Designing a minibinder against osmotically-inducible protein Y

The target is osmotically-inducible protein Y from Pseudomonadota.

Target sequence: MAASDTAITTKVKASIFKEPELKSLAIHVETEKGVVMLSGFVESKAEADKAVKAAKAVEGVTSVKSAIKVK

Starting binder: NNLLPNLSLEEVEKLEKKVQKFFDKLLAEVEKGIKEADKLVEEPGKETPETREGYKMLDRILDKMSDQHVPAMSILKKMAEKAKKAEQ

Folding the sequences together gives this model.
């Protein structure tokens, strides 16, 4: 079995928190069977895209679905 | 509400750097914990209940870090705005 959903969720949250532009945003992360689901509010589409990119960079992520809304 | 301290812009910027360093240090410890948990699952034998609980603990720490970081930065931004107005 590949990395667990719990491990993936933890790594994605750390990856997002590591990004300077994303630290101050409340982005919610859930993982099911390697699919990462992001939600929350950001100030721009660029921030939403950066969050998706940060999640995709994590080992074990098969796809990222974004429900992030731009304020 | 006028509970925000009357700090100069320079003082606000120093406080912001201290807060950022604090959260950067916490993140470094979390990343270290993730690497330690990853080492325990490198064997083909997979995660154990113990490593899964380790990841869950780190996940909760990250949630608390985010819960505190967001309002801390908002307060600092308001303090910086107040300081800028006072200096103009």
């Amino acid at each position: 079995m590949a990395a667990s959903d719990t491990a993936i969720t933890t790594k994605v949250k750390a990856s997002i928190f590591k990004e300077p532009e994303l630290k101050s945003l409340a982005i919610h992360v859930e993982t099911e069977k390697g699919v990462v689901m992001l939600s929350g509010f950001v100030e721009s589409k660029a921030e939403a895209d950066k969050a998706v990119k940060a999640a995709k960079a994590v080992e074990g992520v098969t796809s990222v679905k974004s429900a992030i809304k731009v304020k | 509400n006028n509970l925000l301290p009357n700090l100069s812009l320079e003082e606000v910027e120093k406080l912001e750097k201290k807060v950022q360093k604090f959260f950067d240090k916490l993140l470094a410890e979390v990343e270290k914990g993730i690497k330690e948990a990853d080492k325990l699952v490198e064997e083909p034998g997979k995660e154990t209940p113990e490593t899964r609980e380790g990841y869950k603990m780190l996940d909760r720490i990250l949630d608390k870090m985010s819960d505190q970081h967001v309002p801390a930065m908002s307060i600092l931004k308001k303090m910086a705005e107040k300081a800028k107005k006072a200096e103009q």

All structures here are computed, so every effect on binding is a prediction rather than a measurement.

What happens when the starting binder takes the mutations Gln20 to Met and Leu27 to Ala?

Prediction: The effect is negative, and the start remains the running best. Leu27 lies against target Ala14, Phe17 and Lys18, whereas the short alanine reaches only Phe17. Met20 loses a faint contact with target Lys23. Reduced packing may be the cost, but neither mutation is tested alone.

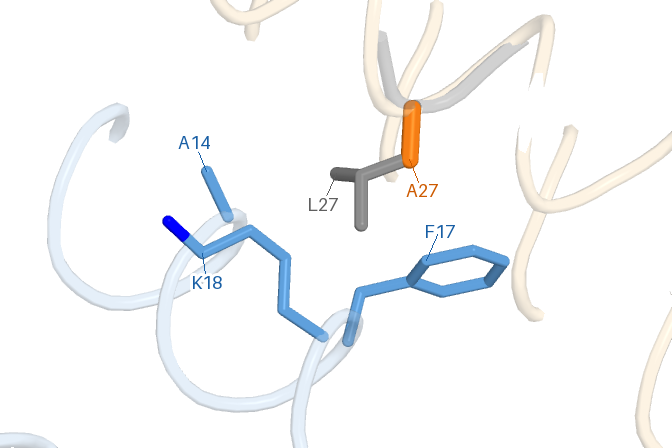
Leu27 to Ala beside target Ala14, Phe17 and Lys18, with the old side chain gray, the new one orange and target residues blue. The close-ups each come from a single predicted structure, whose polar contacts are dashed; the text follows the consensus of the predictions, so the two can differ.

How does changing binder Tyr55 to Val affect the design?

Prediction: The effect is strongly negative, so tyrosine stays. At this second-helix position, both residues rest on target Thr6 and Ala7, but with valine the binder's backbone no longer hydrogen-bonds to target Thr10. Valine branches close to the backbone and may shift how the helix sits.

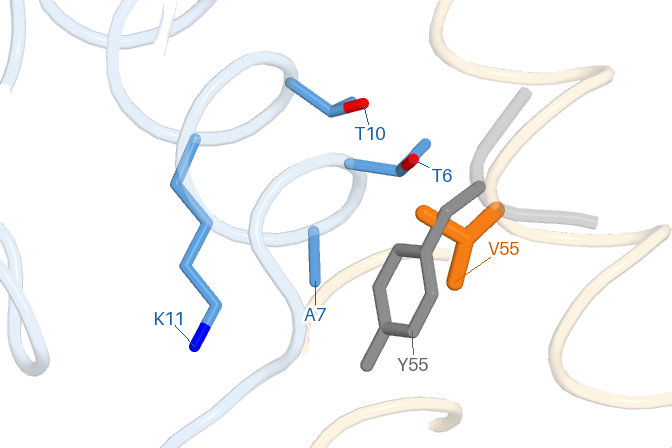
Tyr55 to Val near target Thr6, Ala7, Thr10 and Lys11.

What if the binder's first helix takes Phe23 to Trp, Asp24 to Tyr, Leu27 to Tyr and Glu31 to Asp?

Prediction: Together they have a negative effect and are dropped. Trp23 loses target Phe17, Tyr24 trades a salt bridge with target Lys23 for contact with Pro20, and Tyr27 loses target Ala14. Asp31 still pairs with target Lys18. Binder Met65 and His69 also leave Phe17 as Leu62 and Ser66 meet it, suggesting that the larger rings rearrange this patch.

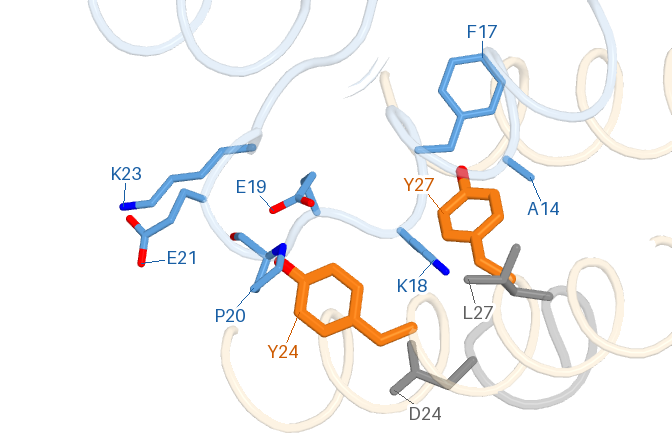
Leu27 to Tyr and Asp24 to Tyr near target Ala14, Phe17, Lys18, Pro20 and Lys23.

How does a design with Gln20 to Asn and Asp59 to Ser fare?

Prediction: The effect is positive, making this the running best. Ser59 replaces a salt bridge to target Lys13 with a hydrogen bond and settles against target Thr10, so a small polar group may fit well here. Asn20, like glutamine, only grazes target Lys23. Binder Arg52 also gains contact with target Thr6, and binder Lys77 pairs with target Glu43. Either mutation could be responsible.

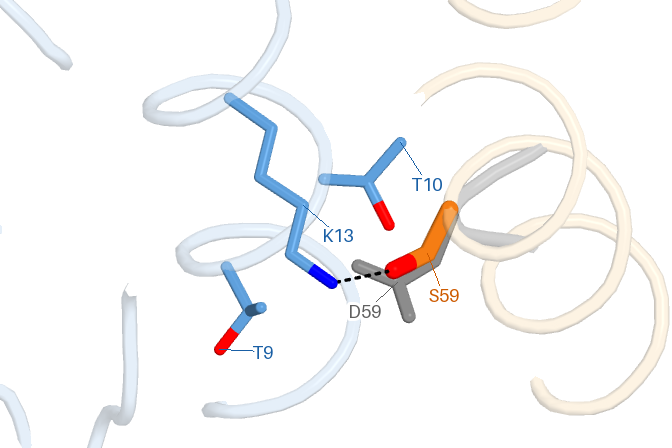
Asp59 to Ser beside target Thr9, Thr10 and Lys13.

What does mutating binder Leu62 to Asp do?

Prediction: It has a large negative effect, and leucine is retained. From the second helix, Leu62 covers target Thr10, Lys13 and Ala14, while aspartate touches only Lys13. The likely cost is placing a short, charged group where the target offers nonpolar surface.

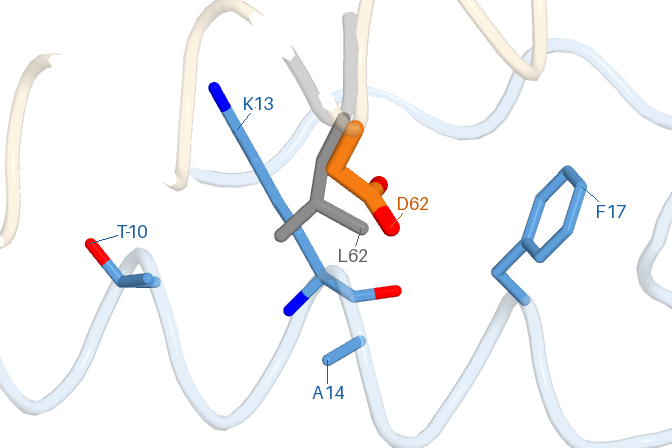
Leu62 to Asp facing target Thr10, Lys13, Ala14 and Phe17.

What follows from combining Asn20 to Asp, Asp38 to Leu, Gly45 to Arg and Met65 to Phe in the binder?

Prediction: The effect is strongly negative, and none is kept. Beforehand, Asp38 forms a salt bridge with target Lys11, Met65 rests on target Phe17, and Asn20 and the loop residue Gly45 only skim the target. The mutated binder cannot be placed reliably, so its contacts offer no explanation.

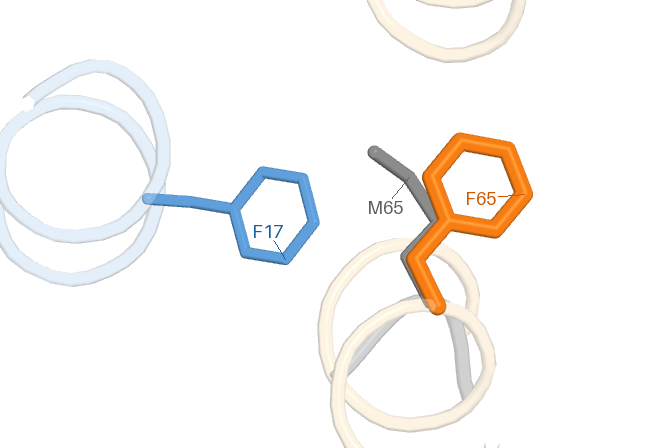
Met65 to Phe beside target Phe17.

How does the binder respond to Leu27 to Ala paired with Arg52 to Leu?

Prediction: The effect is about neutral, and the running best stands. Ala27 again keeps only target Phe17, and Leu52 largely withdraws from target Thr6. Salt bridges to target Lys18 and Glu43 disappear. New packing of binder Pro44 on target Ala3 and binder Tyr55 on target Thr10 may compensate.

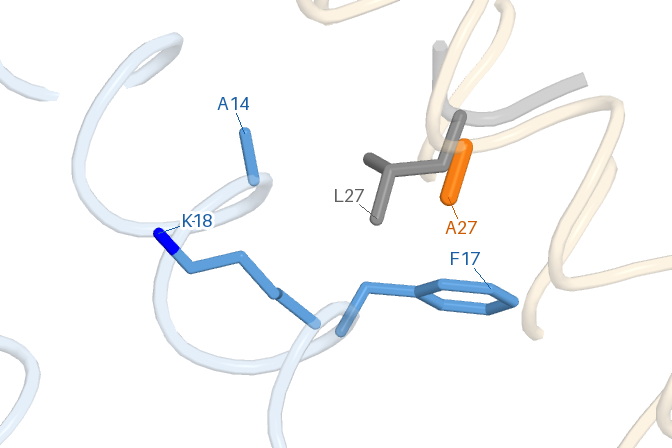
Leu27 to Ala near target Ala14, Phe17 and Lys18.

What about Arg52 to Asn with Tyr55 to Asp in the binder's second helix?

Prediction: The pair has a negative effect and is set aside. Asn52 hydrogen-bonds to target Thr6 instead of leaning on it. Asp55 preserves the contacts with target Thr6 and Ala7 and the backbone bond to Thr10, so the contacts do not clearly explain the decline.

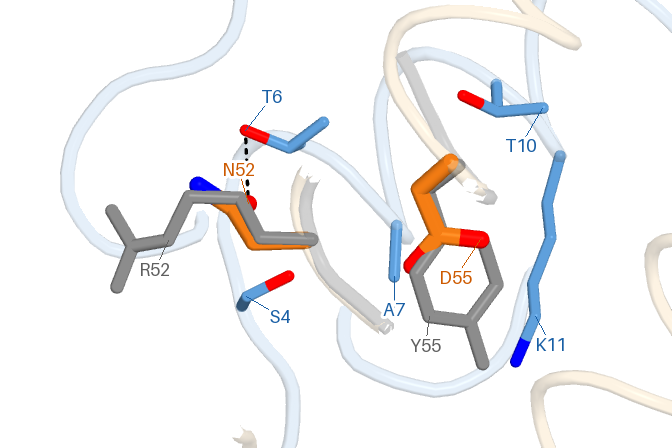
Tyr55 to Asp and Arg52 to Asn near target Ser4, Thr6, Ala7 and Thr10.

What is the effect of changing binder His69 to Gln?

Prediction: It is positive, and Gln69 joins the running best. Glutamine stays against target Phe17 and Lys23, though it gives up target Ser24 and a hydrogen bond to the Lys23 backbone. Binder Ser66 now meets Phe17, and binder Met73 meets Lys23. A flexible amide in place of a ring may let these neighbors settle closer.

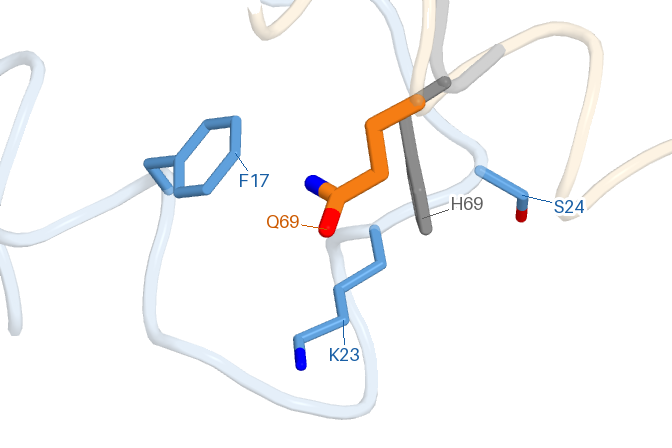
His69 to Gln beside target Phe17, Lys23 and Ser24.

How does a design carrying Leu27 to Tyr, Tyr55 to Asn, Lys56 to Thr and Met65 to Ile compare?

Prediction: There is little net effect, and nothing is carried forward. Tyr27 loses target Ala14 but hydrogen-bonds to the backbone of target Phe17, while Asn55 preserves tyrosine's contacts. Thr56 scarcely reaches target Thr6, and Ile65 leaves Phe17. Gains and losses may cancel.

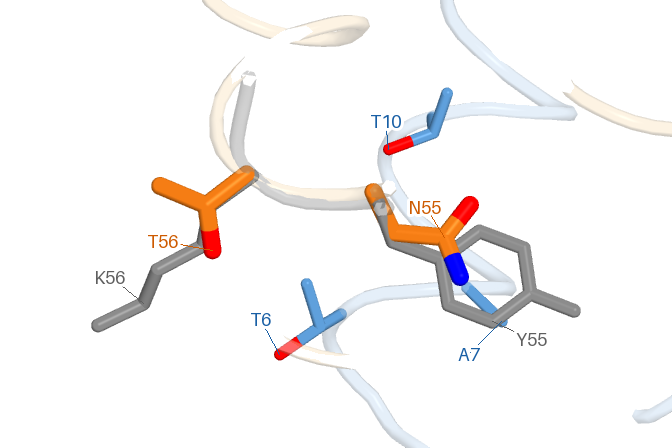
Tyr55 to Asn and Lys56 to Thr near target Thr6, Ala7 and Thr10.

What if the binder takes Asp24 to Val, Glu47 to Ser, Lys56 to Arg and Leu58 to Met?

Prediction: The effect is roughly neutral, leaving the running best unchanged. Val24 cannot form the salt bridge to target Lys23, and Ser47 loses target Ser4. Arg56 still lies on target Thr6, and position 58 still only brushes target Thr10. The lost polar contacts appear dispensable in this combination.

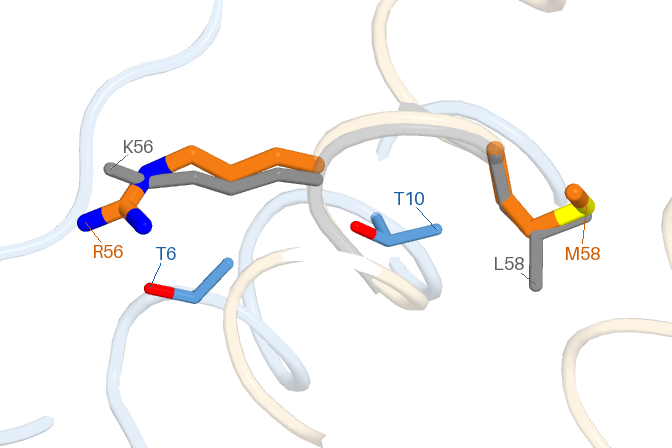
Lys56 to Arg and Leu58 to Met near target Thr6 and Thr10.

What comes of Leu3 to Asn, Arg52 to Glu, Ser66 to Asp and Lys84 to Arg in the binder?

Prediction: The effect is positive, and all four enter the running best. Where arginine rests on target Thr6, Glu52 hydrogen-bonds to both Ser4 and Thr6, whose hydroxyls suit a carboxylate. Asp66 stays against target Phe17, whose backbone gains a hydrogen bond from binder Gln69. Positions 3 and 84 make no lasting target contact. Glu52 is a plausible contributor, though it is not isolated.

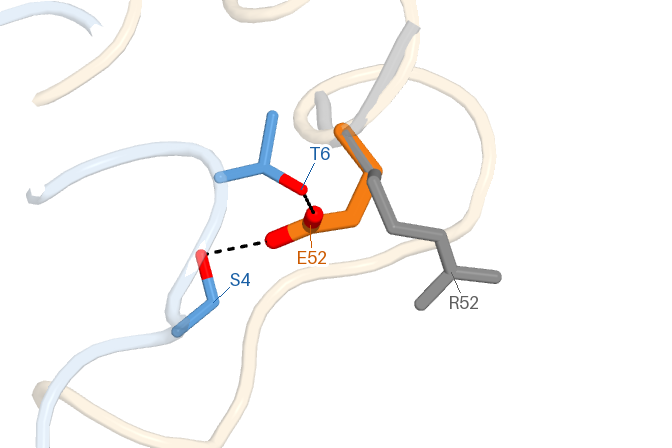
Arg52 to Glu beside target Ser4 and Thr6.

How do Glu47 to Ile, Ser59 to Gln, Asp66 to Val and Val70 to Trp affect the binder?

Prediction: Their effect is strongly negative, so they are discarded. Ile47 loses a hydrogen bond to the backbone of target Ser4. Trp70 hardly meets target Ser24, Leu25 and Ala26, a loop where valine fits and a large ring may not. Gln59 adds hydrogen bonds to target Thr6 and Thr10 but loses the one to Lys13, and Val66 adds target Ala26. These new contacts do not rescue the design.

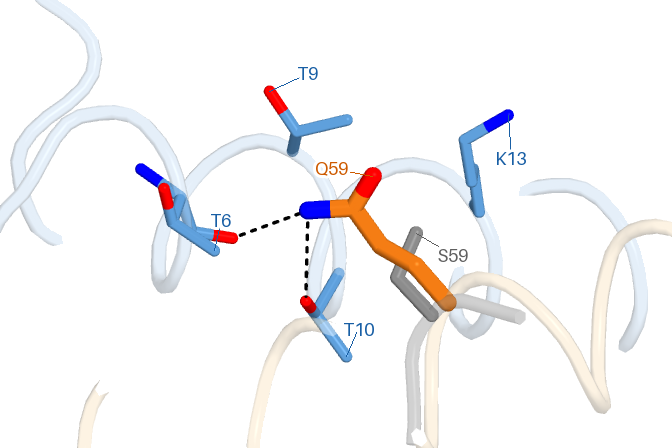
Ser59 to Gln among target Thr6, Thr9, Thr10 and Lys13.

What happens with binder Phe23 to Leu and Asp66 to Ser?

Prediction: A large negative effect results, and the running best holds. Leu23 still touches target Phe17, but Ser66 nearly loses it, and binder Gln69 moves its hydrogen bond from the backbone of Phe17 to that of target Lys23. A looser fit around Phe17 could explain this, though the contact changes are modest.

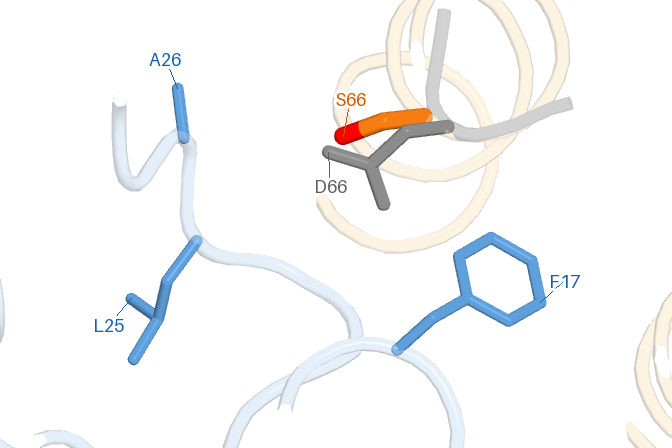
Asp66 to Ser near target Phe17, Leu25 and Ala26.

How does a design with Asn20 to Gln, Ile34 to Leu, Leu62 to Tyr and Val70 to Tyr fare?

Prediction: The effect is strongly negative, and it is not kept. Gln20 loses the hydrogen bond that Asn20 now makes to target Lys23, Leu34 loses target Thr10, and Tyr70 loses target Ala26. Tyr62 extends to target Phe17, while binder Phe23 leaves that ring and binder Leu27 leaves target Ala14 and Lys18. The added bulk may push the first helix away.

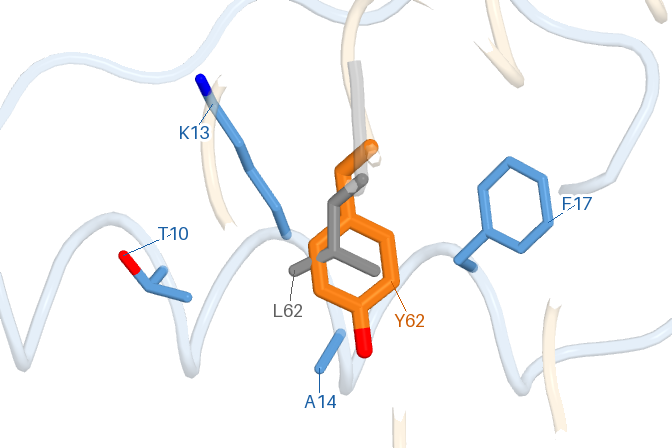
Leu62 to Tyr facing target Thr10, Lys13, Ala14 and Phe17.

What does binder Ile34 to Leu do alone?

Prediction: Its effect is about neutral, and isoleucine stays. Both hydrophobic isomers lie against target Thr10 and Lys11. The preceding decline therefore probably comes from the other mutations or from their combination with this one.

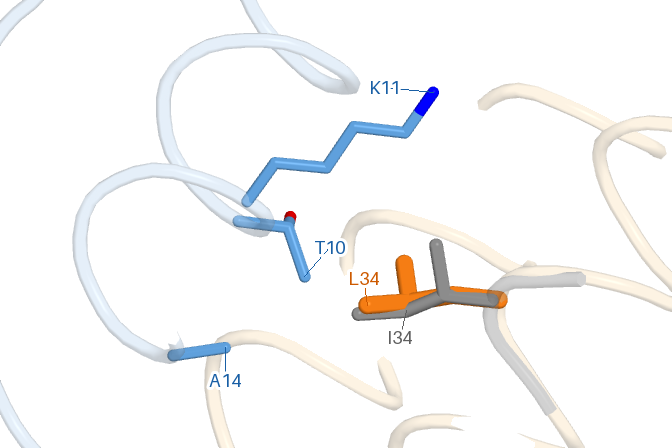
Ile34 to Leu beside target Thr10, Lys11 and Ala14.

What if the binder's second helix takes Asp63 to Asn and Lys77 to Arg?

Prediction: The effect is negative, and both are dropped. Uncharged Asn63 turns a salt bridge with target Lys13 into a hydrogen bond. Arg77 still pairs with target Glu47 and adds a hydrogen bond to target Ser24, but loses target Glu43. Reduced charge pairing is a likely cause.

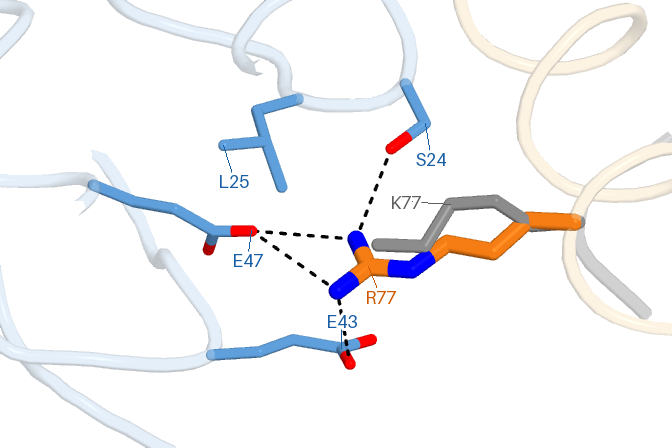
Lys77 to Arg near target Ser24, Leu25, Glu43 and Glu47.

How does the binder respond to Lys56 to Arg with Leu62 to Met?

Prediction: The effect is close to neutral, so neither is adopted. Arg56 loosens contact with target Thr6. Met62 keeps target Lys13 and Ala14 and exchanges Thr10 for Phe17, suggesting that a flexible nonpolar chain can stand in for leucine.

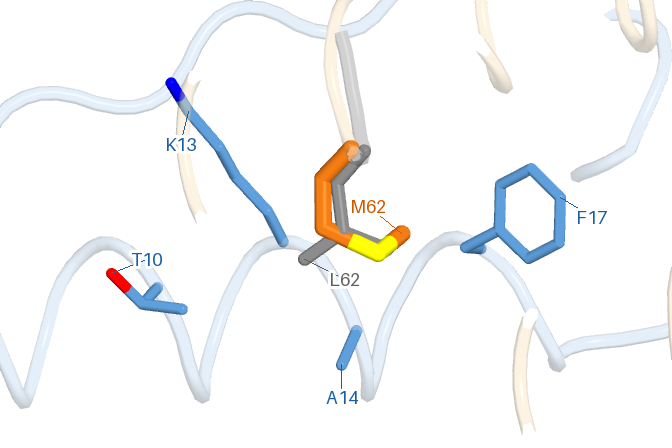
Leu62 to Met facing target Thr10, Lys13, Ala14 and Phe17.

The best design overall carries Leu3 to Asn, Gln20 to Asn, Arg52 to Glu, Asp59 to Ser, Ser66 to Asp, His69 to Gln and Lys84 to Arg. Relative to the start, the predicted effect is strongly positive, and the interface is modeled with confidence.

Final binder: NNNLPNLSLEEVEKLEKKVNKFFDKLLAEVEKGIKEADKLVEEPGKETPETEEGYKMLSRILDKMDDQQVPAMSILKKMAEKARKAEQ

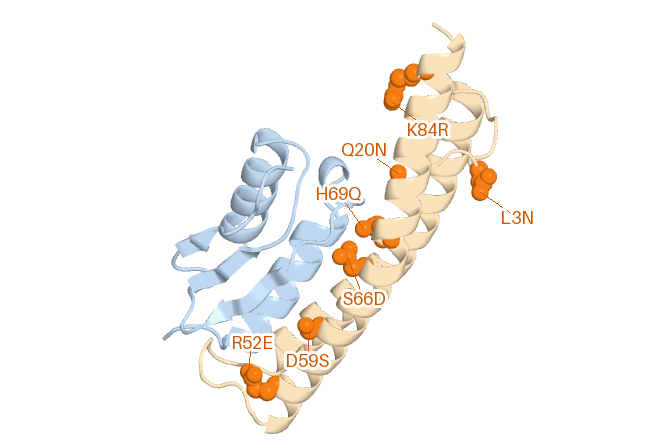
The final complex, with the target pale blue, the binder pale orange and side chains that differ from the start as orange spheres.

The predictions favor a nonpolar center over target Thr10, Ala14 and Phe17, supplied by binder Phe23, Leu27, Ile34, Leu62 and Met65. Position 62 appears to need a medium-sized hydrophobic chain, while 34 accepts isoleucine or leucine. Nearby, glutamine is preferred to histidine at binder position 69, and the best design has Asp66 against target Phe17 and compact Val70 against the target's Ser24 to Ala26 loop.

Around that center, the favored binder has Tyr55 with its backbone bond to target Thr10, Glu52 bonding to target Ser4 and Thr6, and small, polar Ser59 beside target Lys13. It also keeps acidic Asp63 opposite that lysine and basic Lys77 opposite target Glu43 and Glu47. The clearest things to avoid in the binder are aspartate at 62 and valine at 55. Large rings at 62 or 70, replacement of Phe23 and loss of the charge at 63 also look unfavorable, though that evidence comes only from combined mutations.